Mutating a minibinder against a DOMON-like domain-containing protein

The target was a DOMON-like domain-containing protein from Pseudomonadota.

Target sequence: MPAPRVHSFALTPHPATPSRAVRAVGGRVSPVPGGMLVTYVLEGDLDRVRVPETKAPGFADDLWRHTCCEAFVAVRGEPGYCEFNFSPSGEWAVYRFKRPRERQDLDAGCDREALDPHVTVCRSGDRLELDAVMRLDRLSPGCLGAHVRLGLSAVVEDRDGALSYWALRHPLDAPDFHHPEAFALELDEVRD

Starting binder sequence: RAFRLSSDDADELFFLFKLFLRFFKKNDKNPEAREIFKKIFNAIKSSNYEKMLELLKEFFKKFL

The two are predicted to dock like this:
């Protein structure tokens, strides 16, 4: 059977970091020309979640210290991967790694600001939705037409400052979003 | 049946259209974005879902 073009996903909280505020994190992801569109949906008692306030969009480090949605993108047959961080504030980050947690520079000629995922947040009742665009064509032209593995995850900060770590898969006894087995969603190819 | 929009095509169309409306608000003063918006709604009125999908993908590639 052909794979669906829009993939629904559900994240699991790591057993070492249960959440009292959020009952479910999930969403949808779809390839589009040049990249992917993703929506994360957090459901729960959002008054007990620390949701970063809206700020000017732009690159920022350490977004994971607070509530943050994340995507890890690995091209099949190529070493390394990229990490996207999406803050409800509108801030974002993109990093490249040659091996788990081993940073490397973005490709020469890559304009970091062209990777702006245009984070959009919509809150209604007990639901928070975060939308983002991953421009893989601007990140690495070699990813077009390739099979892609995704790791999808989120960090949820509760009102007390406790973090819960949500992912497609948790291969270890402690949270590790960079673990290759956490990249549990495979897409056939990203097209131009 | 197979002559109409498949369930996968309908699902993709609804997801992309929802996101289009959210992202369009950020670009609603841009004349090119407004032109694509107008073309998308014309495609809806004529039930031309293939064209609607094409235009949605053009919007995301061009404005995001």
């Amino acid at each position: 059977m052909p794979a669906p073009r829009v993939h629904s996903f559900a994240l699991t909280p790591h057993p070492a970091t249960p959440s009292r505020a959020v009952r479910a994190v999930g969403g949808r992801v779809s390839p589009v020309p040049g990249g992917m569109l993703v929506t994360y949906v957090l459901e729960g008692d959002l008054d007990r979640v620390r949701v970063p306030e809206t700020k000017a969009p732009g690159f920022a480090d350490d977004l994971w210290r607070h509530t943050c949605c994340e995507a890890f993108v690995a091209v099949r047959g190529e070493p390394g991967y990229c990490e996207f961080n999406f803050s409800p504030s509108g801030e974002w980050a993109v990093y490249r790694f040659k091996r788990p947690r081993e940073r490397q520079d973005l490709d020469a000629g890559c304009d970091r600001e062209a990777l702006d995922p245009h984070v959009t947040v919509c809150r209604s009742g007990d639901r928070l939705e975060l939308d983002a665009v991953m421009r893989l064509d601007r990140l690495s032209p070699g990813c077009l037409g390739a099979h892609v593995r995704l790791g999808l995850s989120a960090v949820v900060e509760d009102r007390d400052g406790a973090l819960s770590y949500w992912a497609l898969r948790h291969p270890l006894d402690a949270p590790d979003f960079h673990h290759p087995e956490a990249f549990a969603l495979e897409l056939d190819e990203v097209r131009d | 049946r197979a002559f109409r929009l498949s369930s996968d095509d309908a699902d993709e169309l609804f997801f992309l259209f929802k996101l289009f409306l959210r992202f369009f608000k950020k670009n609603d003063k841009n004349p090119e974005a407004r032109e694509i918006f107008k073309k998308i709604f014309n495609a809806i009125k004529s039930s031309n879902y293939e064209k609607m999908l094409e235009l949605l993908k053009e919007f995301f590639k061009k404005f995001l």

All structures and effects on binding were predicted by computer, and none was measured.

1. Threonine in place of the binder's Glu12 was a predicted downgrade to binding. In the first helix, the glutamate had rested against target Arg5 and Val6 and formed a salt bridge with Arg5. Threonine is shorter and uncharged, and the variant could not be placed reliably on the target. The starting design remained the parent sequence.

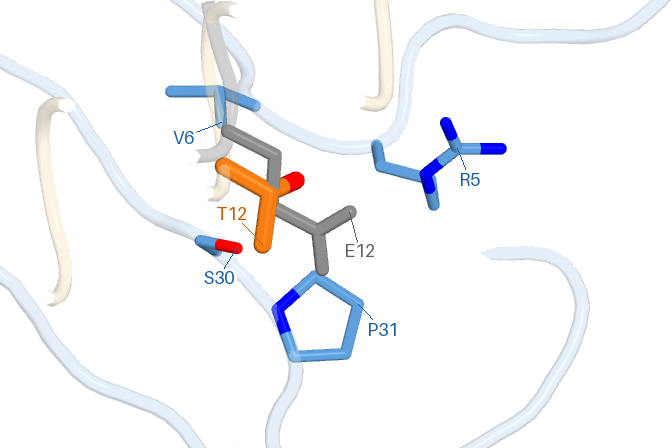
Threonine (orange) in place of Glu12 (gray), overlaid on the earlier pose near target Arg5 and Val6 (blue). Throughout, dashed lines are the polar contacts of just the one model drawn; the text follows the consensus of the predictions, so the two can differ.

2. Following the introduction of tyrosine in place of Phe15, predicted binding was enhanced. The phenylalanine, also in the first helix, had lain against target Val6, Arg28, Ser30 and Leu37. Tyrosine kept the first three contacts, traded Leu37 for Thr39, and hydrogen-bonded to the Thr39 side chain and the backbone of Arg28 and Thr39. These strands apparently offered both a surface for the ring and partners for a hydroxyl. The mutation was carried forward.

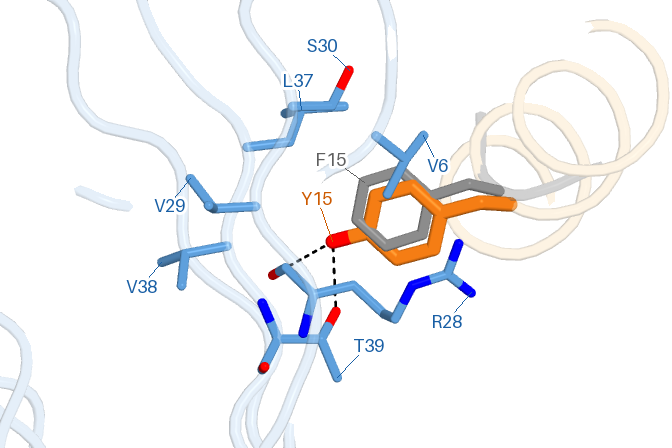
Tyrosine in place of Phe15, with target Val6, Arg28, Ser30, Leu37 and Thr39.

3. Once valine was introduced in place of Glu12, the binder became much weaker in the prediction. In the new parent sequence, the glutamate had touched only target Val6, and the variant had no dependable pose. Valine, like threonine, branches at its beta carbon and suits a helix poorly, which may have contributed. It was discarded.

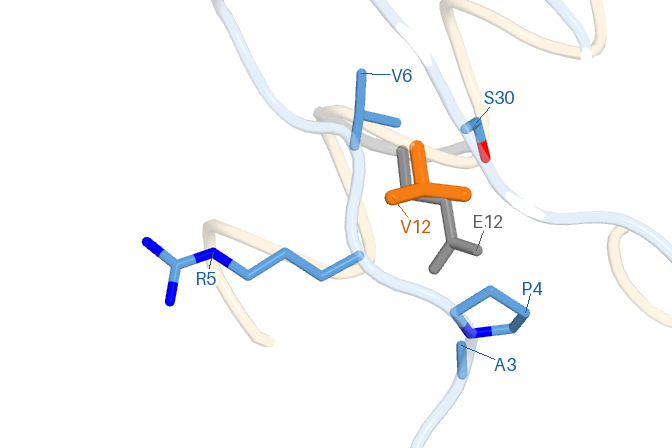
Valine in place of Glu12, overlaid on the earlier pose near target Arg5 and Val6.

4. Modeling suggested that tyrosine in place of Phe60 greatly loosened binding relative to the parent sequence. From the third helix, Phe60 had pressed against target Leu37. No convincing arrangement emerged for the variant, perhaps because a hydroxyl is costly to bury against a hydrocarbon side chain. Phenylalanine stayed.

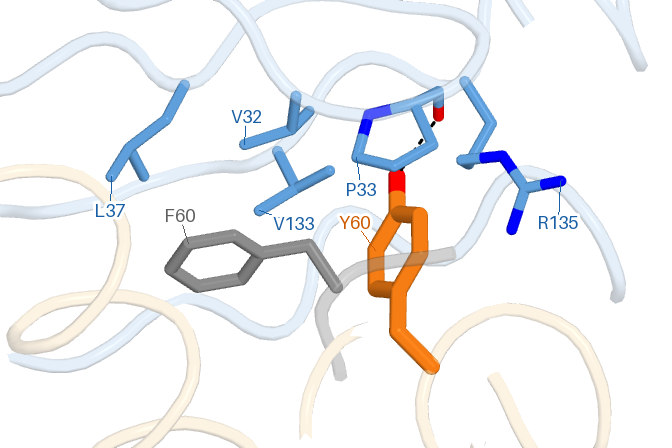
Tyrosine in place of Phe60, with target Val32, Leu37 and Val133.

5. Computed assessment of tyrosine in place of Phe23 suggested better binding. This first-helix ring had contacted target His118 and Val133. Tyrosine retained both, added Thr120 and Asp131, and hydrogen-bonded to the backbone of His118 and Asp131, which plausibly accounted for the gain. Elsewhere, binder Lys26 exchanged its hydrogen bond to target Thr120 for simple packing, binder Leu64 shifted a backbone hydrogen bond from target Arg135 to His118, and binder Lys61 approached the similarly charged Arg135. The variant became the parent sequence.

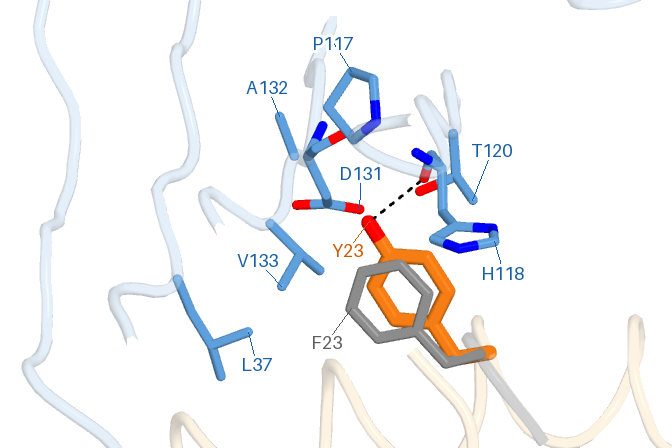
Tyrosine in place of Phe23, with target His118, Thr120, Asp131 and Val133.

6. The variant with tyrosine in place of Glu12 behaved computationally as a compromised binder. The ring preserved packing with target Arg5 and Val6, reached Ser30 and hydrogen-bonded to the Pro31 backbone. However, the salt bridge to Arg5 disappeared, and binder Lys57 now lay near that positive residue. The less favorable electrostatics may have outweighed the added contacts, and the mutation was not retained.

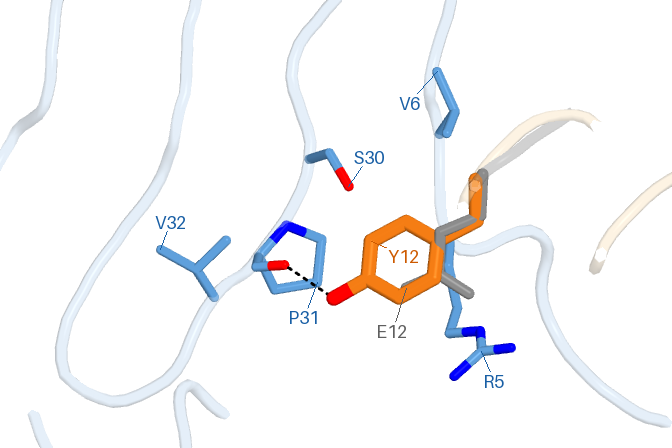
Tyrosine in place of Glu12, with target Arg5, Val6, Ser30 and Pro31.

7. Arginine in place of Phe3 amounted to a neutral mutation for predicted binding. Neither side chain, in the binder's opening loop, made lasting contact with the target, which probably explained the tolerance. The parent sequence was unchanged.

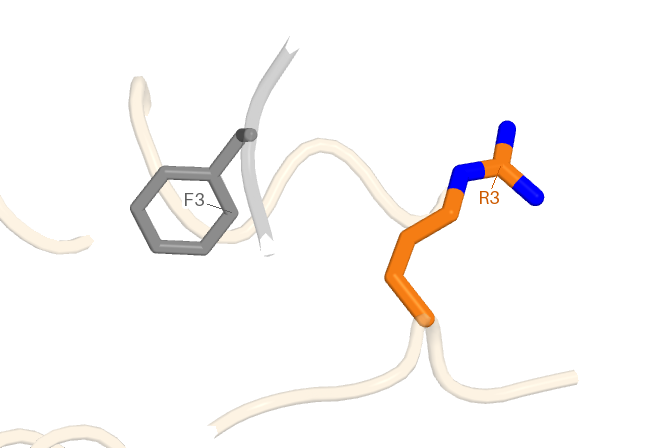
Arginine in place of Phe3, with no target residue close enough to be drawn.

8. Following a second introduction of tyrosine in place of Phe60, now alongside Tyr23, predicted binding was sharply reduced. As in step 4, a ring that had packed against target Leu37 gained a hydroxyl, and the pose became uncertain. The repetition supported a preference for a nonpolar ring here, and Phe60 was kept.

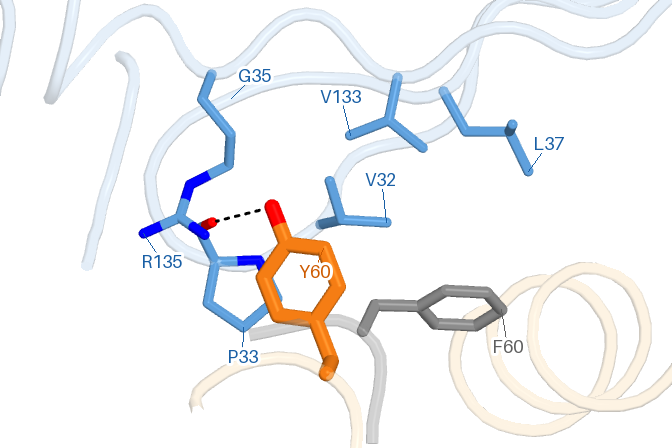
Tyrosine in place of Phe60, with target Pro33, Leu37, Val133 and Arg135.

9. Once histidine stood in place of Lys18, the binder was predicted to be far weaker. The lysine had extended from the first helix to form a salt bridge with target Glu129. Histidine, shorter and mostly uncharged at neutral pH, was probably unable to replace it, although the model gave no trustworthy pose to inspect. Lysine remained.

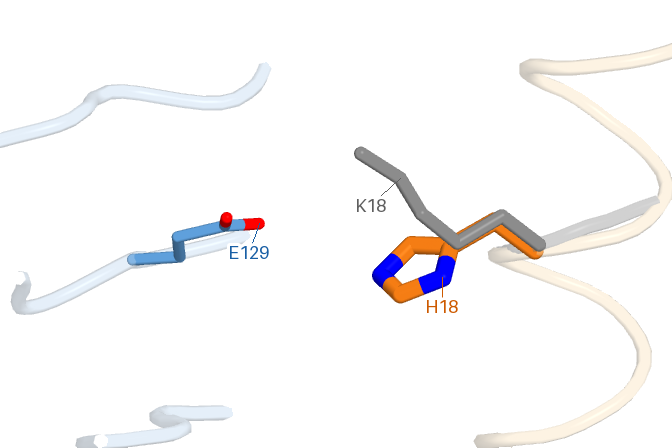
Histidine in place of Lys18, overlaid on the earlier pose near target Glu129.

10. Modeling suggested that glutamine in place of Glu12 loosened binding considerably. Glutamine has nearly the shape of glutamate but lacks the charge that had paired with target Arg5, and the variant found no reliable placement. Together with steps 1, 3 and 6, this implied that negative charge was useful here in the parent sequences tested so far. Glu12 stayed.

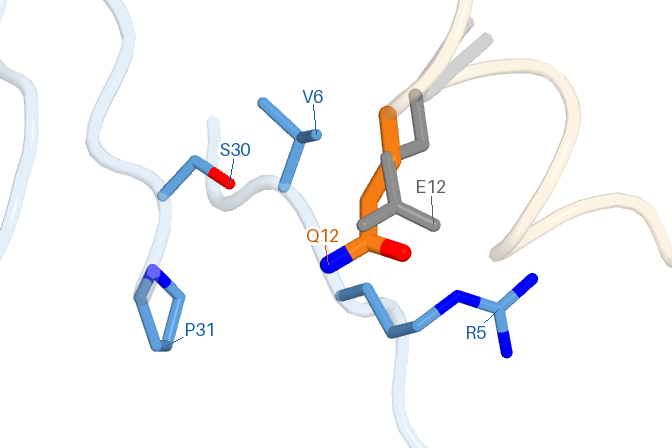
Glutamine in place of Glu12, overlaid on the earlier pose near target Arg5 and Val6.

11. Computed assessment of glycine in place of Ser6, phenylalanine in place of Arg22, arginine in place of Lys57 and isoleucine in place of Lys61 suggested much poorer binding. In the first helix, Arg22 had touched target Cys122 and formed salt bridges with Glu129 and Asp131. In the third, both lysines had contacted target Pro33, and Lys61 had also made a salt bridge with Asp192 and a backbone hydrogen bond to Arg135. The variant adopted a different pose, with Phe22 against target Val32 and Val133, Arg57 against Met1 and Ile61 against Pro2, while the binder's loop lost the faint contact between Ser6 and target Arg5. Losing the salt bridges was a plausible cause, but no single mutation could be blamed. All four were dropped.

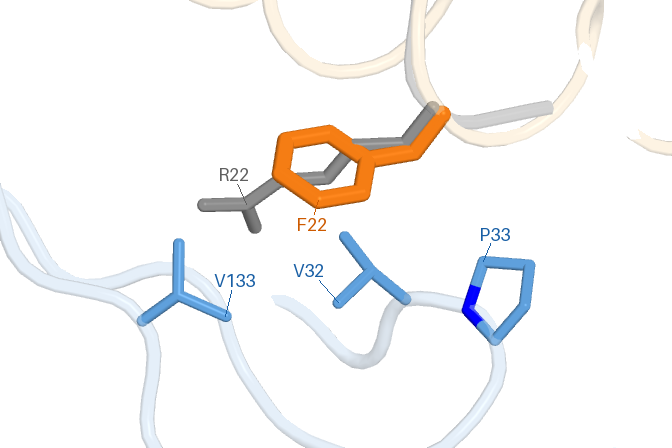
Phenylalanine in place of Arg22, with the old binder overlaid on the new pose near target Val32, Pro33 and Val133.

12. The variant with lysine in place of Arg22 behaved in the model as a binder roughly equivalent to the parent sequence. It lost the contact with target Cys122 but preserved the salt bridges to Glu129 and Asp131, suggesting that a long, positive side chain was what mattered. Arginine was retained.

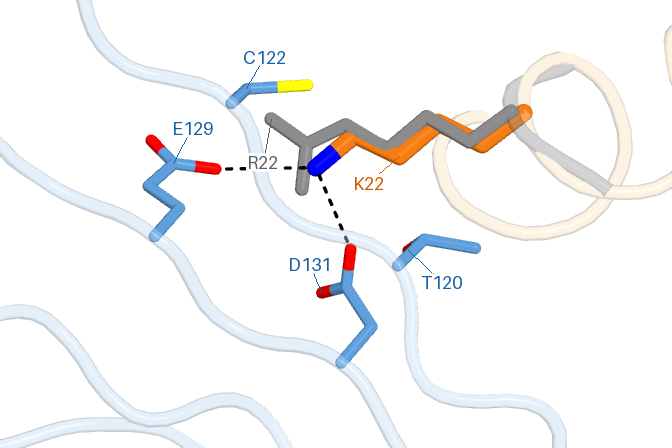
Lysine in place of Arg22, with target Cys122, Glu129 and Asp131.

13. Glutamate in place of Asp9 was essentially neutral for predicted binding. Either acid formed a salt bridge from the first helix to target Arg5, whose flexibility presumably absorbed the difference in length. The parent sequence kept aspartate.

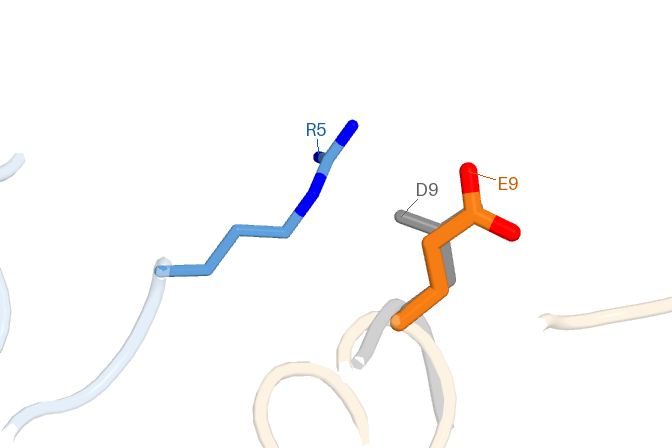
Glutamate in place of Asp9, with target Arg5.

14. Following the introduction of aspartate in place of Arg22, predicted binding was greatly reduced. The arginine's partners, target Glu129 and Asp131, would be expected to repel an acid. Consistent with this, the binder moved to another pose, in which Asp22 paired with target Arg135 and Arg138. These new salt bridges evidently did not compensate, and the mutation was rejected.

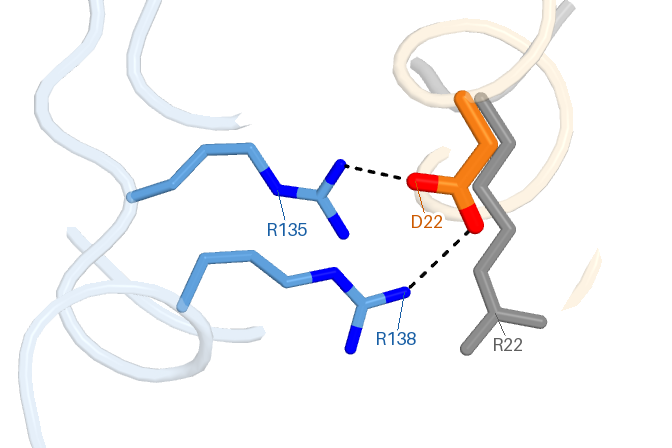
Aspartate in place of Arg22, with the old binder overlaid on the new pose near target Arg135 and Arg138.

15. Once glutamate stood in place of Asp8, tyrosine in place of Glu12, alanine in place of Leu19 and glutamate in place of Lys57, the binder became tighter in the prediction. Tyr12 gave up target Arg5, but lay against Ala3, Pro4, Val6 and Ser30 and hydrogen-bonded to Arg191. Glu57 kept its position's contact with target Pro33 and added a salt bridge to Arg191. Ala19 touched target Leu37 but, unlike the leucine, not Asp131, and Glu8 lost the aspartate's marginal contacts with target Pro4 and Arg5. Binder Tyr15 gained packing and a backbone hydrogen bond with target Leu37, and binder Phe60 reached Val133, whereas binder Tyr23 lost His118 and Arg22 lost Cys122. Tyr12 alone had been unfavorable in step 6, so its effect seemed to depend on its companions, possibly the reversed charge at position 57. Individual contributions could not be separated, and all four mutations entered the parent sequence.

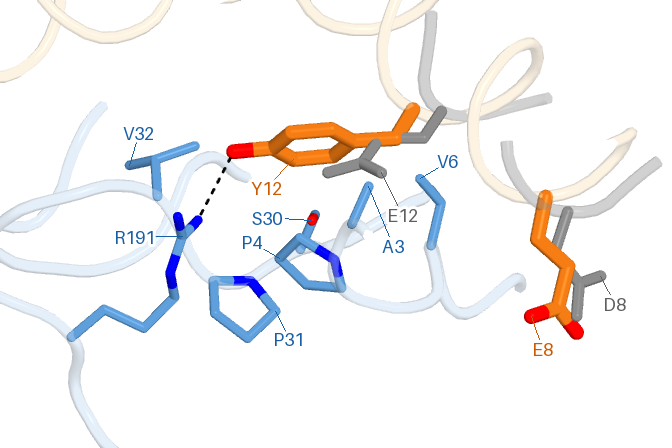
Tyrosine in place of Glu12 and glutamate in place of Asp8, with target Ala3, Pro4, Val6, Ser30 and Arg191.

16. Modeling suggested that valine in place of Arg4 did not appreciably change binding. Like its neighbor in step 7, this loop position had no persistent target contact before or after mutation. Arginine was left in place.

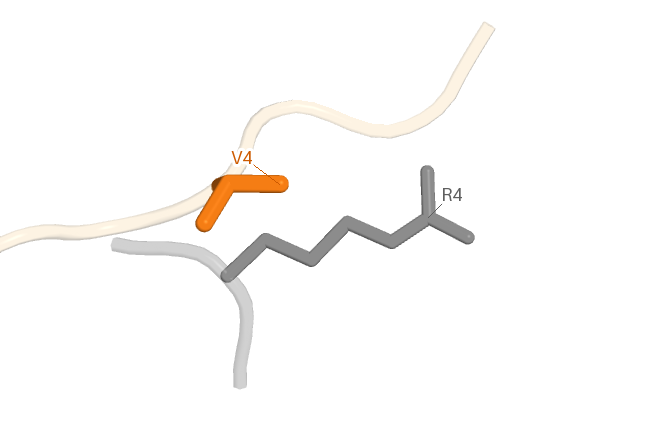
Valine in place of Arg4, with no target residue close enough to be drawn.

17. Computed assessment of glutamine in place of Ala19 suggested far poorer binding. Glutamine kept the contact with target Leu37 and extended to Asp131. Binder Leu64 gained target Val133, but binder Tyr12 lost its packing on Ser30 and its hydrogen bond to Arg191. Leucine had occupied position 19 in earlier parent sequences, so size alone was an incomplete explanation. A polar amide beside Leu37 may have unsettled the helix's fit. Alanine was kept.

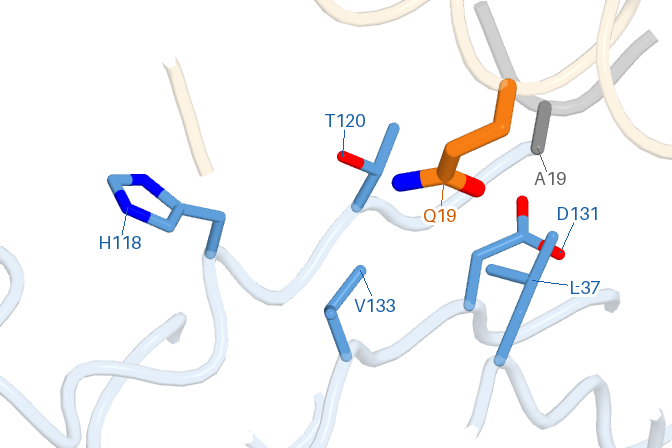
Glutamine in place of Ala19, with target Leu37 and Asp131.

The best design was that of step 15, which carried Glu8, Tyr12, Tyr15, Ala19, Tyr23 and Glu57. It was predicted to bind far better than the starting design, with a confidently modeled interface.

Final binder sequence: RAFRLSSEDADYLFYLFKAFLRYFKKNDKNPEAREIFKKIFNAIKSSNYEKMLELLEEFFKKFL

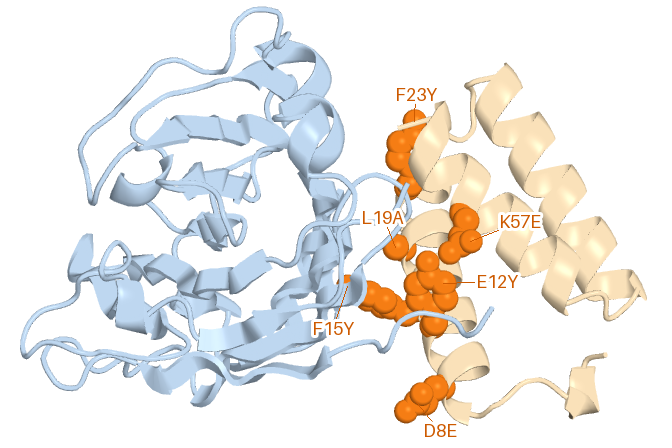
The final complex, with the target pale blue, the binder pale orange and side chains that differ from the start shown as orange spheres.

Against this target, the predictions favored nonpolar binder residues around target Leu37, Val32 and Val133: phenylalanine at position 60, leucine at 16 and, in the final context, alanine at 19. Tyrosine was favored where its hydroxyl found partners, most clearly at 15, beside target Arg28 and Thr39. It also helped at 23 when introduced, although that residue was not among the final interface contacts. The binder's terminal Leu64 rested on target His118 and made backbone hydrogen bonds to Arg135 and Arg138.

Around this center, the predictions favored complementary charges: arginine or lysine at 22 for target Glu129 and Asp131, and lysine at 18, which had paired with Glu129 when tested. The final model also paired binder Asp11 with target Arg28, Glu57 with Arg191 and Lys61 with Asp192. Position 12 favored glutamate over every single replacement tried, and tyrosine only together with the changes at 8, 19 and 57. Positions 3 and 4 tolerated change, and 9 accepted either acid. The predictions argued against a hydroxyl at 60, glutamine at 19, histidine at 18, an acid at 22, and threonine, valine or glutamine at 12.